Q: The target is the bacterial small ribosomal subunit protein bS16: MLRIRLSRHGRKKDPHYRVVVAEKHKAREGRFVEIVGYYNPALKPVRLKLDLDRIEHWVKQGAQPSNTVRVLINKVRQST

The starting antibody Fv, numbered sequentially along each chain, is: VH: EVQLVESGGGLVKPGGSLKLSCAASGFLFRYYDMSWVRQSPEKRLEWVAEVDYKTGKTYYPDTLTGRFTISRDNAKNTLYLEMTSLRSEDTAMYYCASDKMGVEYWGQGTLVTVSA VL: DIVMTQSPSSLAVSVGEKVTMSCRSSQSVTEKIFGIIYLAWFQQKPGQSPKMLIYWADALESGVPDRFTGSGSGTDFTLTISSVQAEDLAVYYCKQDKSGNTFGGGTKLEIK

Co-folded model of the target and the binder:
């Protein structure tokens, strides 16, 4: 089962995340199918970019967004 | 593993033509923006063409005279650069590059030498 | 076109020293709605193709040692290597891709 989730990509005290599509059971390997976004919550305003068309494609294919990713998707949609 | 392998470089006379290829593997090629970047003998890097994955639109720097044409074949996972009316200043290493969400991967390059 | 200016053009340091190099853009490279900074740093070791180190000004690419730090905003950007290693011998390039793609002229790092 594919998920759309945050993948930590920064230093411990500098949280940079990629938003990735990945297999549920491959979390320890860091392997992902596609990068679909970037998120840095430590900034004001937060740095956030999503490829909504690709995210929508993966959701239609049964990928499950995490709760955090759902919030980010809504935030991007409200700004456009 | 991401791989980009350029080919088609070589020695060509001024006024000649070449078509470069870039074979891609290890990623969803269809959903990446693709570009060509060249590096002169003086080591200066210059972007020469880009193709948007969504629209298929092509972009070139204002400094080029329209002698280069970028194209992609998503069925073959291959990027092309068609170069015509070549000049000595086009002598460079030509790199294929991919871009997704700011992250770039580059190939090893193919050498183009334009001399009489 | 956005002109990218790097300084210094070259420098030489000993292993273990801190290195700072500069990149300046002629215009802002920030997308203002979500604060994305379209500034990247590349490393080119002798005989190799350029490799991305940092994207969006301060995000480390996978596999890049944490001694590399990107910083800056607006038009002024810095790459810092906190403790230089022998394998860091390279030319370092900045690039913007907010409007077209333009590279700086590079900073050559030599190890004494």
């Amino acid at each position: 089962m594919l998920r759309i989730r945050l993948s930590r990509h920064g230093r411990k005290k500098d949280p940079h995340y990629r938003v990735v599509v990945a297999e549920k059971h491959k979390a320890r390997e860091g392997r992902f199918v596609e990068i679909v976004g970037y998120y840095n919550p430590a900034l004001k305003p937060v740095r956030l970019k999503l490829d909504l068309d690709r995210i929508e494609h993966w959701v239609k294919q049964g990928a499950q967004p995490s709760n955090t990713v759902r919030v980010l998707i809504n935030k991007v949609r409200q700004s456009t | 593993e991401v791989q980009l392998v350029e080919s088609g470089g070589g020695l060509v006379k001024p006024g000649g033509s070449l078509k470069l290829s870039c074979a891609a593997s290890g990623f969803l090629f269809r959903y990446y923006d693709m570009s060509w970047v060249r590096q002169s003998p003086e080591k200066r890097l210059e972007w020469v063409a880009e193709v948007d994955y969504k629209t298929g639109k092509t972009y070139y720097p204002d400094t080029l005279t329209g002698r280069f044409t970028i194209s992609r074949d998503n069925a073959k996972n291959t990027l092309y650069l068609e170069m015509t009316s070549l000049r000595s200043e086009d002598t460079a290493m030509y790199y294929c590059a991919s871009d997704k969400m700011g992250v770039e991967y580059w190939g090893q390059g193919t050498l183009v030498t334009v001399s009489a | 076109d956005i002109v990218m200016t790097q300084s210094p053009s070259s420098l030489a340091v000993s292993v273990g020293e801190k290195v700072t190099m500069s990149c300046r853009s002629s215009q802002s490279v920030t997308e203002k709605i979500f604060g994305i900074i379209y500034l990247a740093w590349f490393q080119q070791k002798p005989g190799q193709s350029p490799k991305m180190l940092i994207y969006w000004a301060d995000a480390l690419e996978s596999g890049v040692p944490d001694r590399f730090t990107g910083s800056g905003s607006g038009t002024d950007f810095t790459l810092t290597i906190s403790s230089v290693q022998a394998e860091d011998l390279a030319v370092y390039y900045c690039k913007q891709d907010k409007s077209g793609n333009t590279f700086g002229g590079g900073t050559k790092l030599e190890i004494k």

All structures and binding outcomes here are predicted, not measured.

True or false: H:Thr58→Lys with L:Asp58→Thr, in the heavy and light chains respectively, would favor binding.

A: False; predicted binding is about the same, so the start remains the running best. H:58, in CDR-H2, makes no lasting contact either way. In CDR-L2, L:Thr58 trades a salt bridge with target Arg47 for a hydrogen bond. (Unprefixed residues are the target's.)

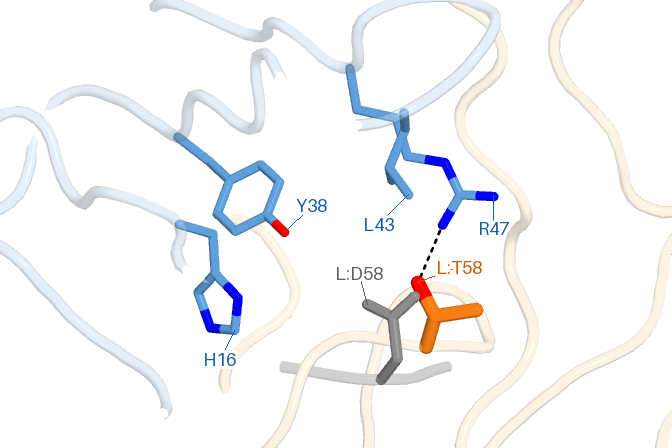
L:Asp58→Thr near His16, Tyr38, Leu43 and Arg47, with the old side chain gray, the new orange and the target's residues blue. In every panel, a dashed line is a polar contact in that particular model; some don't hold up in repeat predictions, and the text doesn't count them.

Q: How would L:Leu60→Pro, in CDR-L2, change the interaction?

A: It is predicted to strengthen it, and becomes the running best. Proline keeps the backbone hydrogen bond to His9 and adds packing against Arg11 and His16. Arg11 also exchanges its bond with L:Thr69 for a backbone bond with L:Pro65 and a salt bridge with L:Asp66. The rigid ring may settle the loop against this basic patch.

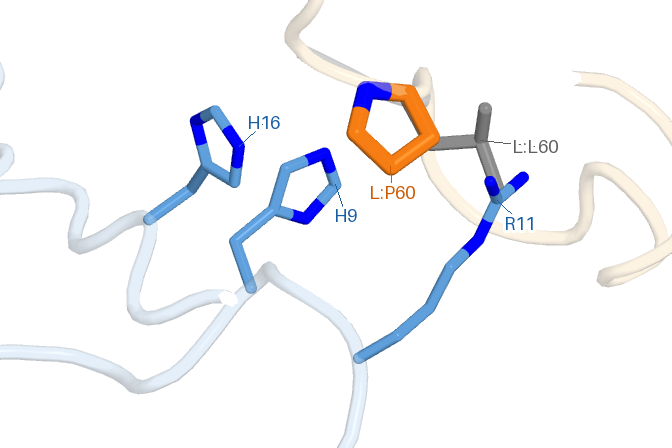
L:Leu60→Pro with His9, Arg11 and His16.

Q: Could H:Lys100→His with L:Ser62→Lys weaken the interaction?

A: Yes, it likely does, and both are dropped. In CDR-H3, lysine forms salt bridges with Glu34 and Asp51, whereas the shorter, mostly neutral histidine engages only Ile35. In CDR-L2, L:Lys62 loses serine's backbone bond to His9. Either loss could matter.

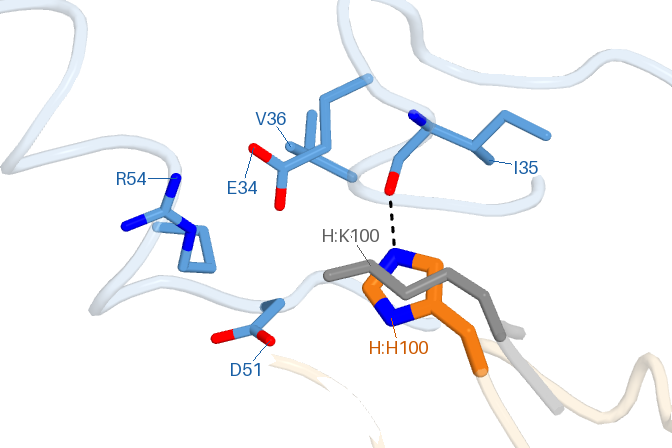
H:Lys100→His with Glu34, Ile35, Val36, Asp51 and Arg54.

Q: Consider H:Val103→Ile with L:Asp58→Ser. Does the pair raise, lower or preserve binding?

A: It lowers predicted binding and is discarded. H:Val103, in CDR-H3, only grazes Arg18, while L:Asp58 pairs with Arg47. The variant has no reliable pose, so the cause is unclear.

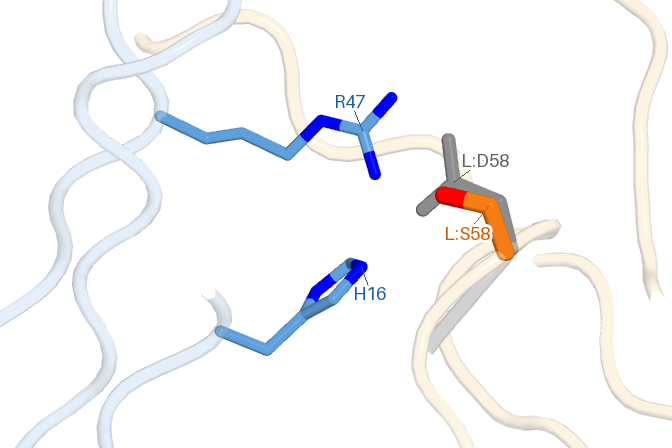
L:Asp58→Ser with His16 and Arg47.

Q: Predict the direction in which H:Lys100→Gly with L:Ile36→Asp shifts affinity.

A: Sharply downward in the prediction, so neither stays. No convincing complex emerges. Glycine cannot bridge to Glu34 and Asp51, and aspartate puts a charge where CDR-L1 has isoleucine packed against Arg47. Both are plausible costs.

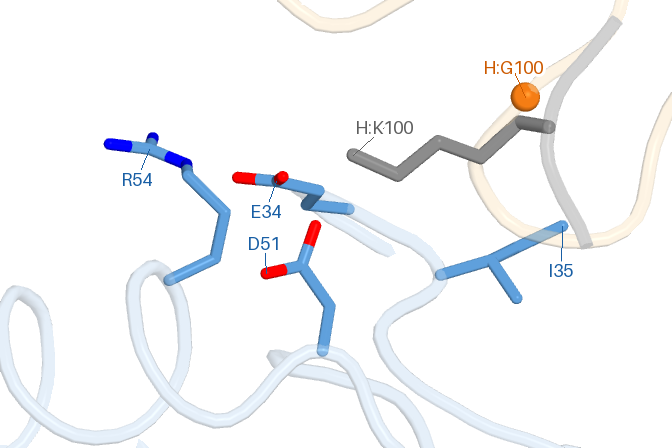
H:Lys100→Gly, overlaid on the earlier pose, with Glu34, Ile35, Asp51 and Arg54.

Q: Would you expect L:Ile36→Met with L:Tyr55→Asn to loosen the binder's hold?

A: No, the modelled hold tightens, making this the running best. Where isoleucine touches only Arg47, the longer, flexible methionine lies against Tyr38, Arg47, Leu48 and Lys49. Framework residue L:55 loses its packing on Tyr38, so methionine seems the likelier source of the gain.

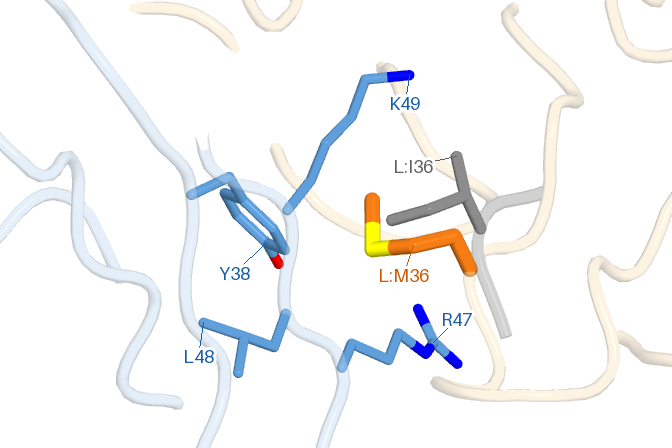
L:Ile36→Met with Tyr38, Arg47, Leu48 and Lys49.

Q: True or false: relative to the running best, H:Tyr53→Arg with H:Lys100→Asn would favor binding.

A: False; computed binding is about level, and the running best stands. In CDR-H2, arginine replaces tyrosine's hydrogen bond to Asp51 with salt bridges to Glu34 and Asp51. H:Asn100 gives up those same bridges and bonds to the Ile35 backbone. The positive charge effectively moves between loops, which may explain the tie.

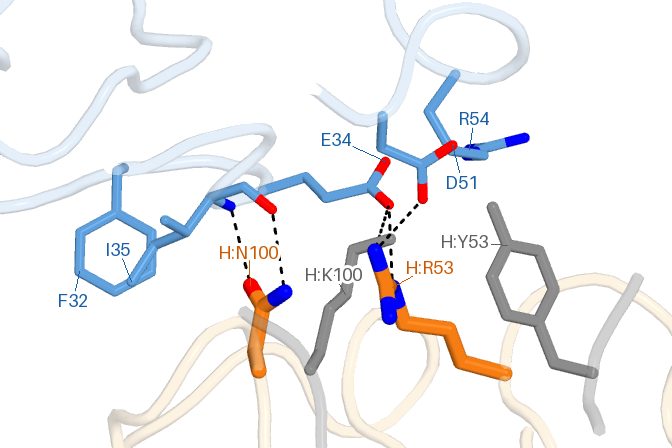
H:Lys100→Asn and H:Tyr53→Arg with Phe32, Glu34, Ile35, Asp51 and Arg54.

Q: How would H:Tyr31→Arg, L:Ile33→Tyr and L:Tyr38→Leu together change the interaction?

A: They are predicted to weaken it greatly and are rejected. H:Tyr31, in CDR-H1, packs and hydrogen-bonds with Arg54, which arginine might repel. In CDR-L1, leucine cannot keep L:Tyr38's hydrogen bond to Lys49, and L:Ile33 merely brushes Ser79. Without a dependable pose, no single edit can be blamed.

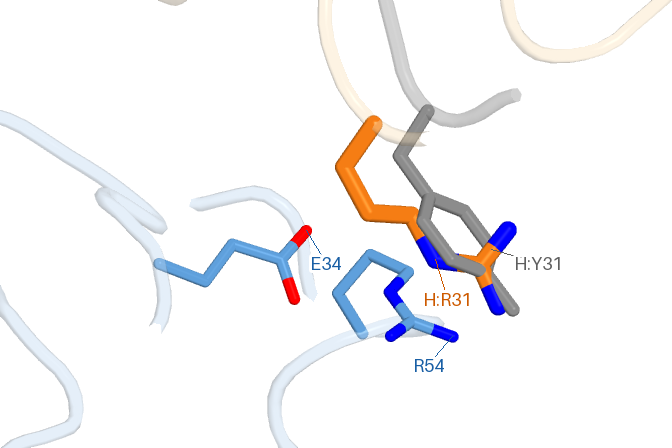
H:Tyr31→Arg with Glu34 and Arg54.

Q: Could H:Tyr53→Arg, H:Lys100→Asn and L:Asn55→Tyr weaken the interaction?

A: Unlikely; they are predicted to strengthen it, and all three enter the running best. The heavy edits repeat the charge swap that ties on its own, which points to L:Tyr55. Unlike asparagine, it reaches the target, packing its ring on His16 and Tyr38 and hydrogen-bonding to His16 and Arg18.

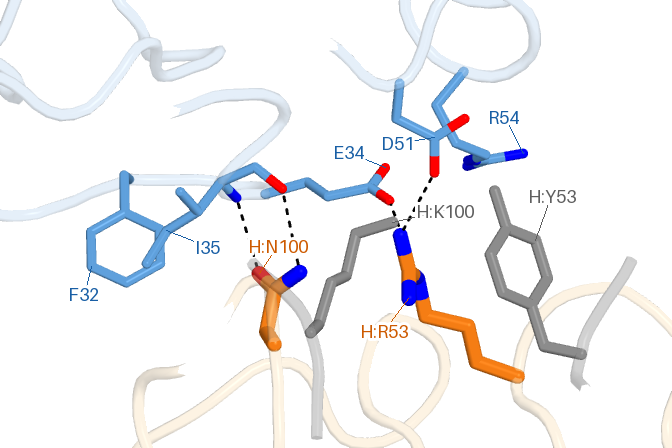
H:Lys100→Asn and H:Tyr53→Arg with Phe32, Glu34, Ile35, Asp51 and Arg54.

Q: Consider L:Ile33→Thr with L:Asp58→Gly. Is binding raised, lowered or preserved?

A: Lowered, by the prediction, so both are dropped. L:33 just skims Ser79 either way. Glycine forfeits the Arg47 salt bridge, while L:Ile37 slips off Arg47 and L:Tyr55 off His16. A more flexible CDR-L2 may be unsettling its neighbors.

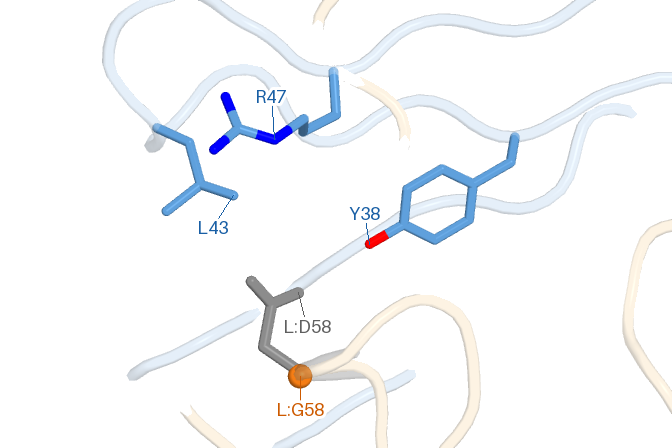
L:Asp58→Gly with Tyr38, Leu43 and Arg47.

Q: In which direction do L:Tyr55→Glu, L:Trp56→Arg and L:Pro60→Asn shift affinity?

A: Predicted affinity falls steeply, and none is kept. No trustworthy pose remains. The edits remove three rings: tyrosine against His16 and Tyr38, CDR-L2's tryptophan against Tyr38 and Lys49, and proline against Arg11. Polar replacements probably cover this surface poorly, and L:Arg56 could repel Lys49.

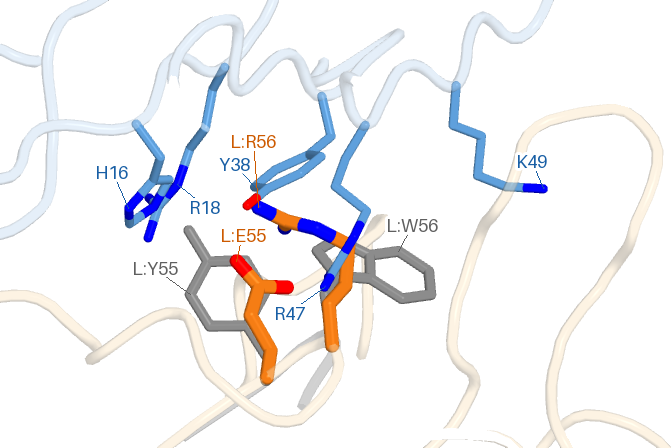
L:Tyr55→Glu and L:Trp56→Arg, overlaid on the earlier pose, with His16, Arg18, Tyr38, Arg47 and Lys49.

Q: Would you expect H:Arg53→Asp with L:Met36→Asp to loosen the hold?

A: Yes, the predicted hold loosens drastically, and the running best stands. The complex cannot be placed with confidence. H:Asp53 would face Glu34 and Asp51 with like charge, and L:Asp36 would give up methionine's broad packing. Both variants containing L:Asp36 fare badly despite nearby Arg47 and Lys49, though neither isolates it.

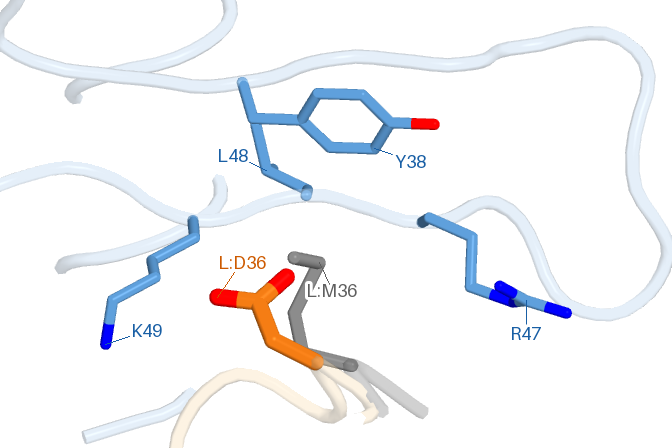
L:Met36→Asp, overlaid on the earlier pose, with Tyr38, Arg47, Leu48 and Lys49.

Q: True or false: H:Leu28→Phe with H:Tyr32→Gln, both in CDR-H1, would favor binding.

A: True, as predicted, and both join the running best. Phenylalanine packs on Val33 just as leucine does, glutamine loses a faint touch on Phe32, and H:Tyr31 regains packing on Arg54. The larger ring may cover Val33 better, but the contacts do not clearly explain the gain.

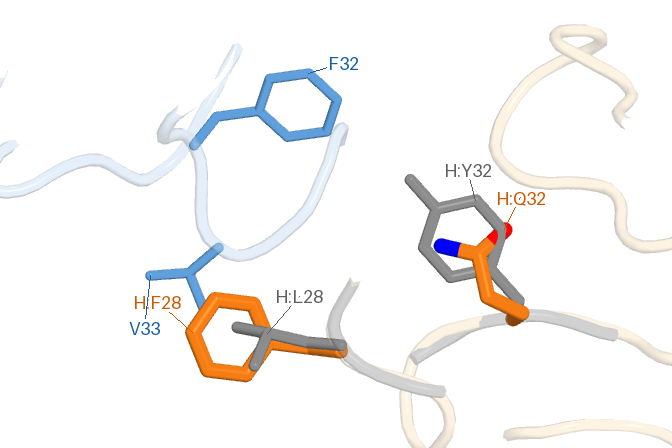
H:Leu28→Phe and H:Tyr32→Gln with Phe32 and Val33.

Q: How would L:Ile37→Gln with L:Ala59→Ile change the interaction?

A: It would weaken it greatly, the prediction says, so both are discarded. In CDR-L1, glutamine loses isoleucine's packing on Arg47. In CDR-L2, L:Ile59 meets His16 and Tyr38 as alanine does, but its bulk may wedge the surfaces apart: L:Met36 loses Leu48, H:Met101 loses Asp51, and L:Tyr55 loses its bond to His16.

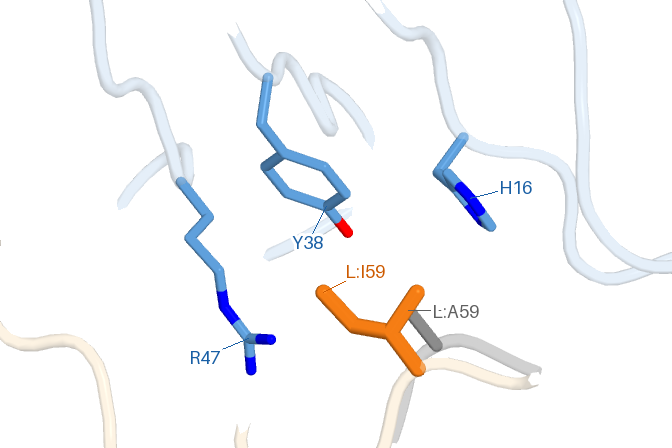
L:Ala59→Ile with His16, Tyr38 and Arg47.

Q: Could L:Asp58→Thr with L:Asp97→Ser weaken the interaction?

A: Unlikely; predicted binding stays similar, and the running best is unchanged. L:97, in CDR-L3, makes no lasting contact. L:Thr58 loses the Arg47 salt bridge and only brushes Tyr38 and Leu43, so that bridge seems dispensable. Threonine's branched side chain may support the loop in a way serine and glycine cannot.

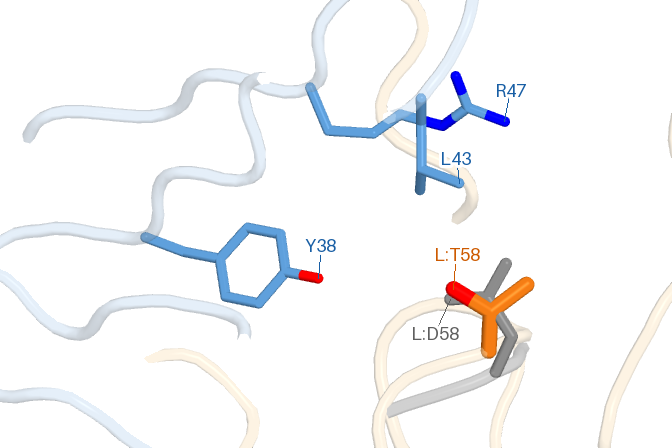
L:Asp58→Thr with Tyr38, Leu43 and Arg47.

Q: Which design is best overall?

A: The one carrying H:Leu28→Phe, H:Tyr32→Gln, H:Tyr53→Arg, H:Lys100→Asn, L:Ile36→Met and L:Leu60→Pro. It has a confidently modelled interface and is predicted to bind far better than the start.

Its sequence is: VH: EVQLVESGGGLVKPGGSLKLSCAASGFFFRYQDMSWVRQSPEKRLEWVAEVDRKTGKTYYPDTLTGRFTISRDNAKNTLYLEMTSLRSEDTAMYYCASDNMGVEYWGQGTLVTVSA VL: DIVMTQSPSSLAVSVGEKVTMSCRSSQSVTEKIFGMIYLAWFQQKPGQSPKMLIYWADAPESGVPDRFTGSGSGTDFTLTISSVQAEDLAVYYCKQDKSGNTFGGGTKLEIK

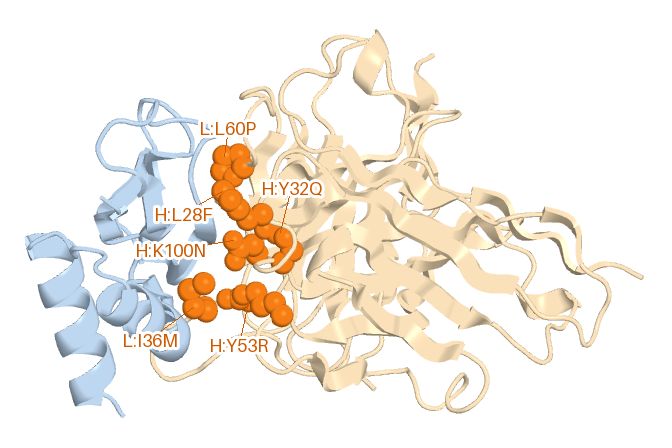
The final complex, with the target pale blue, the binder pale orange and side chains differing from the start as orange spheres.

Q: What does this target want from a binder?

A: The predictions favor a positive charge facing Glu34 and Asp51, from either H:Arg53 or H:Lys100. Around Tyr38 and Arg47 to Lys49, they favor nonpolar and aromatic packing from L:Met36, L:Ile37 and L:Trp56. The best-isolated gains are proline at L:60, against Arg11, and tyrosine at L:55, against His16 and Arg18.

The best design also has aromatics at H:28 and H:31 over Val33 and salt bridges from L:Glu61 and L:Asp66 to Arg18 and Arg11. H:Met101 and L:Phe34 pack against the target too, but are never varied.

The predictions disfavor leaving Glu34 and Asp51 without a positive partner, making the packing residues charged or polar, adding bulk at L:59, and putting serine or glycine at L:58, where aspartate or threonine serves. These cautions are inferences, since each rests on edits made in combination.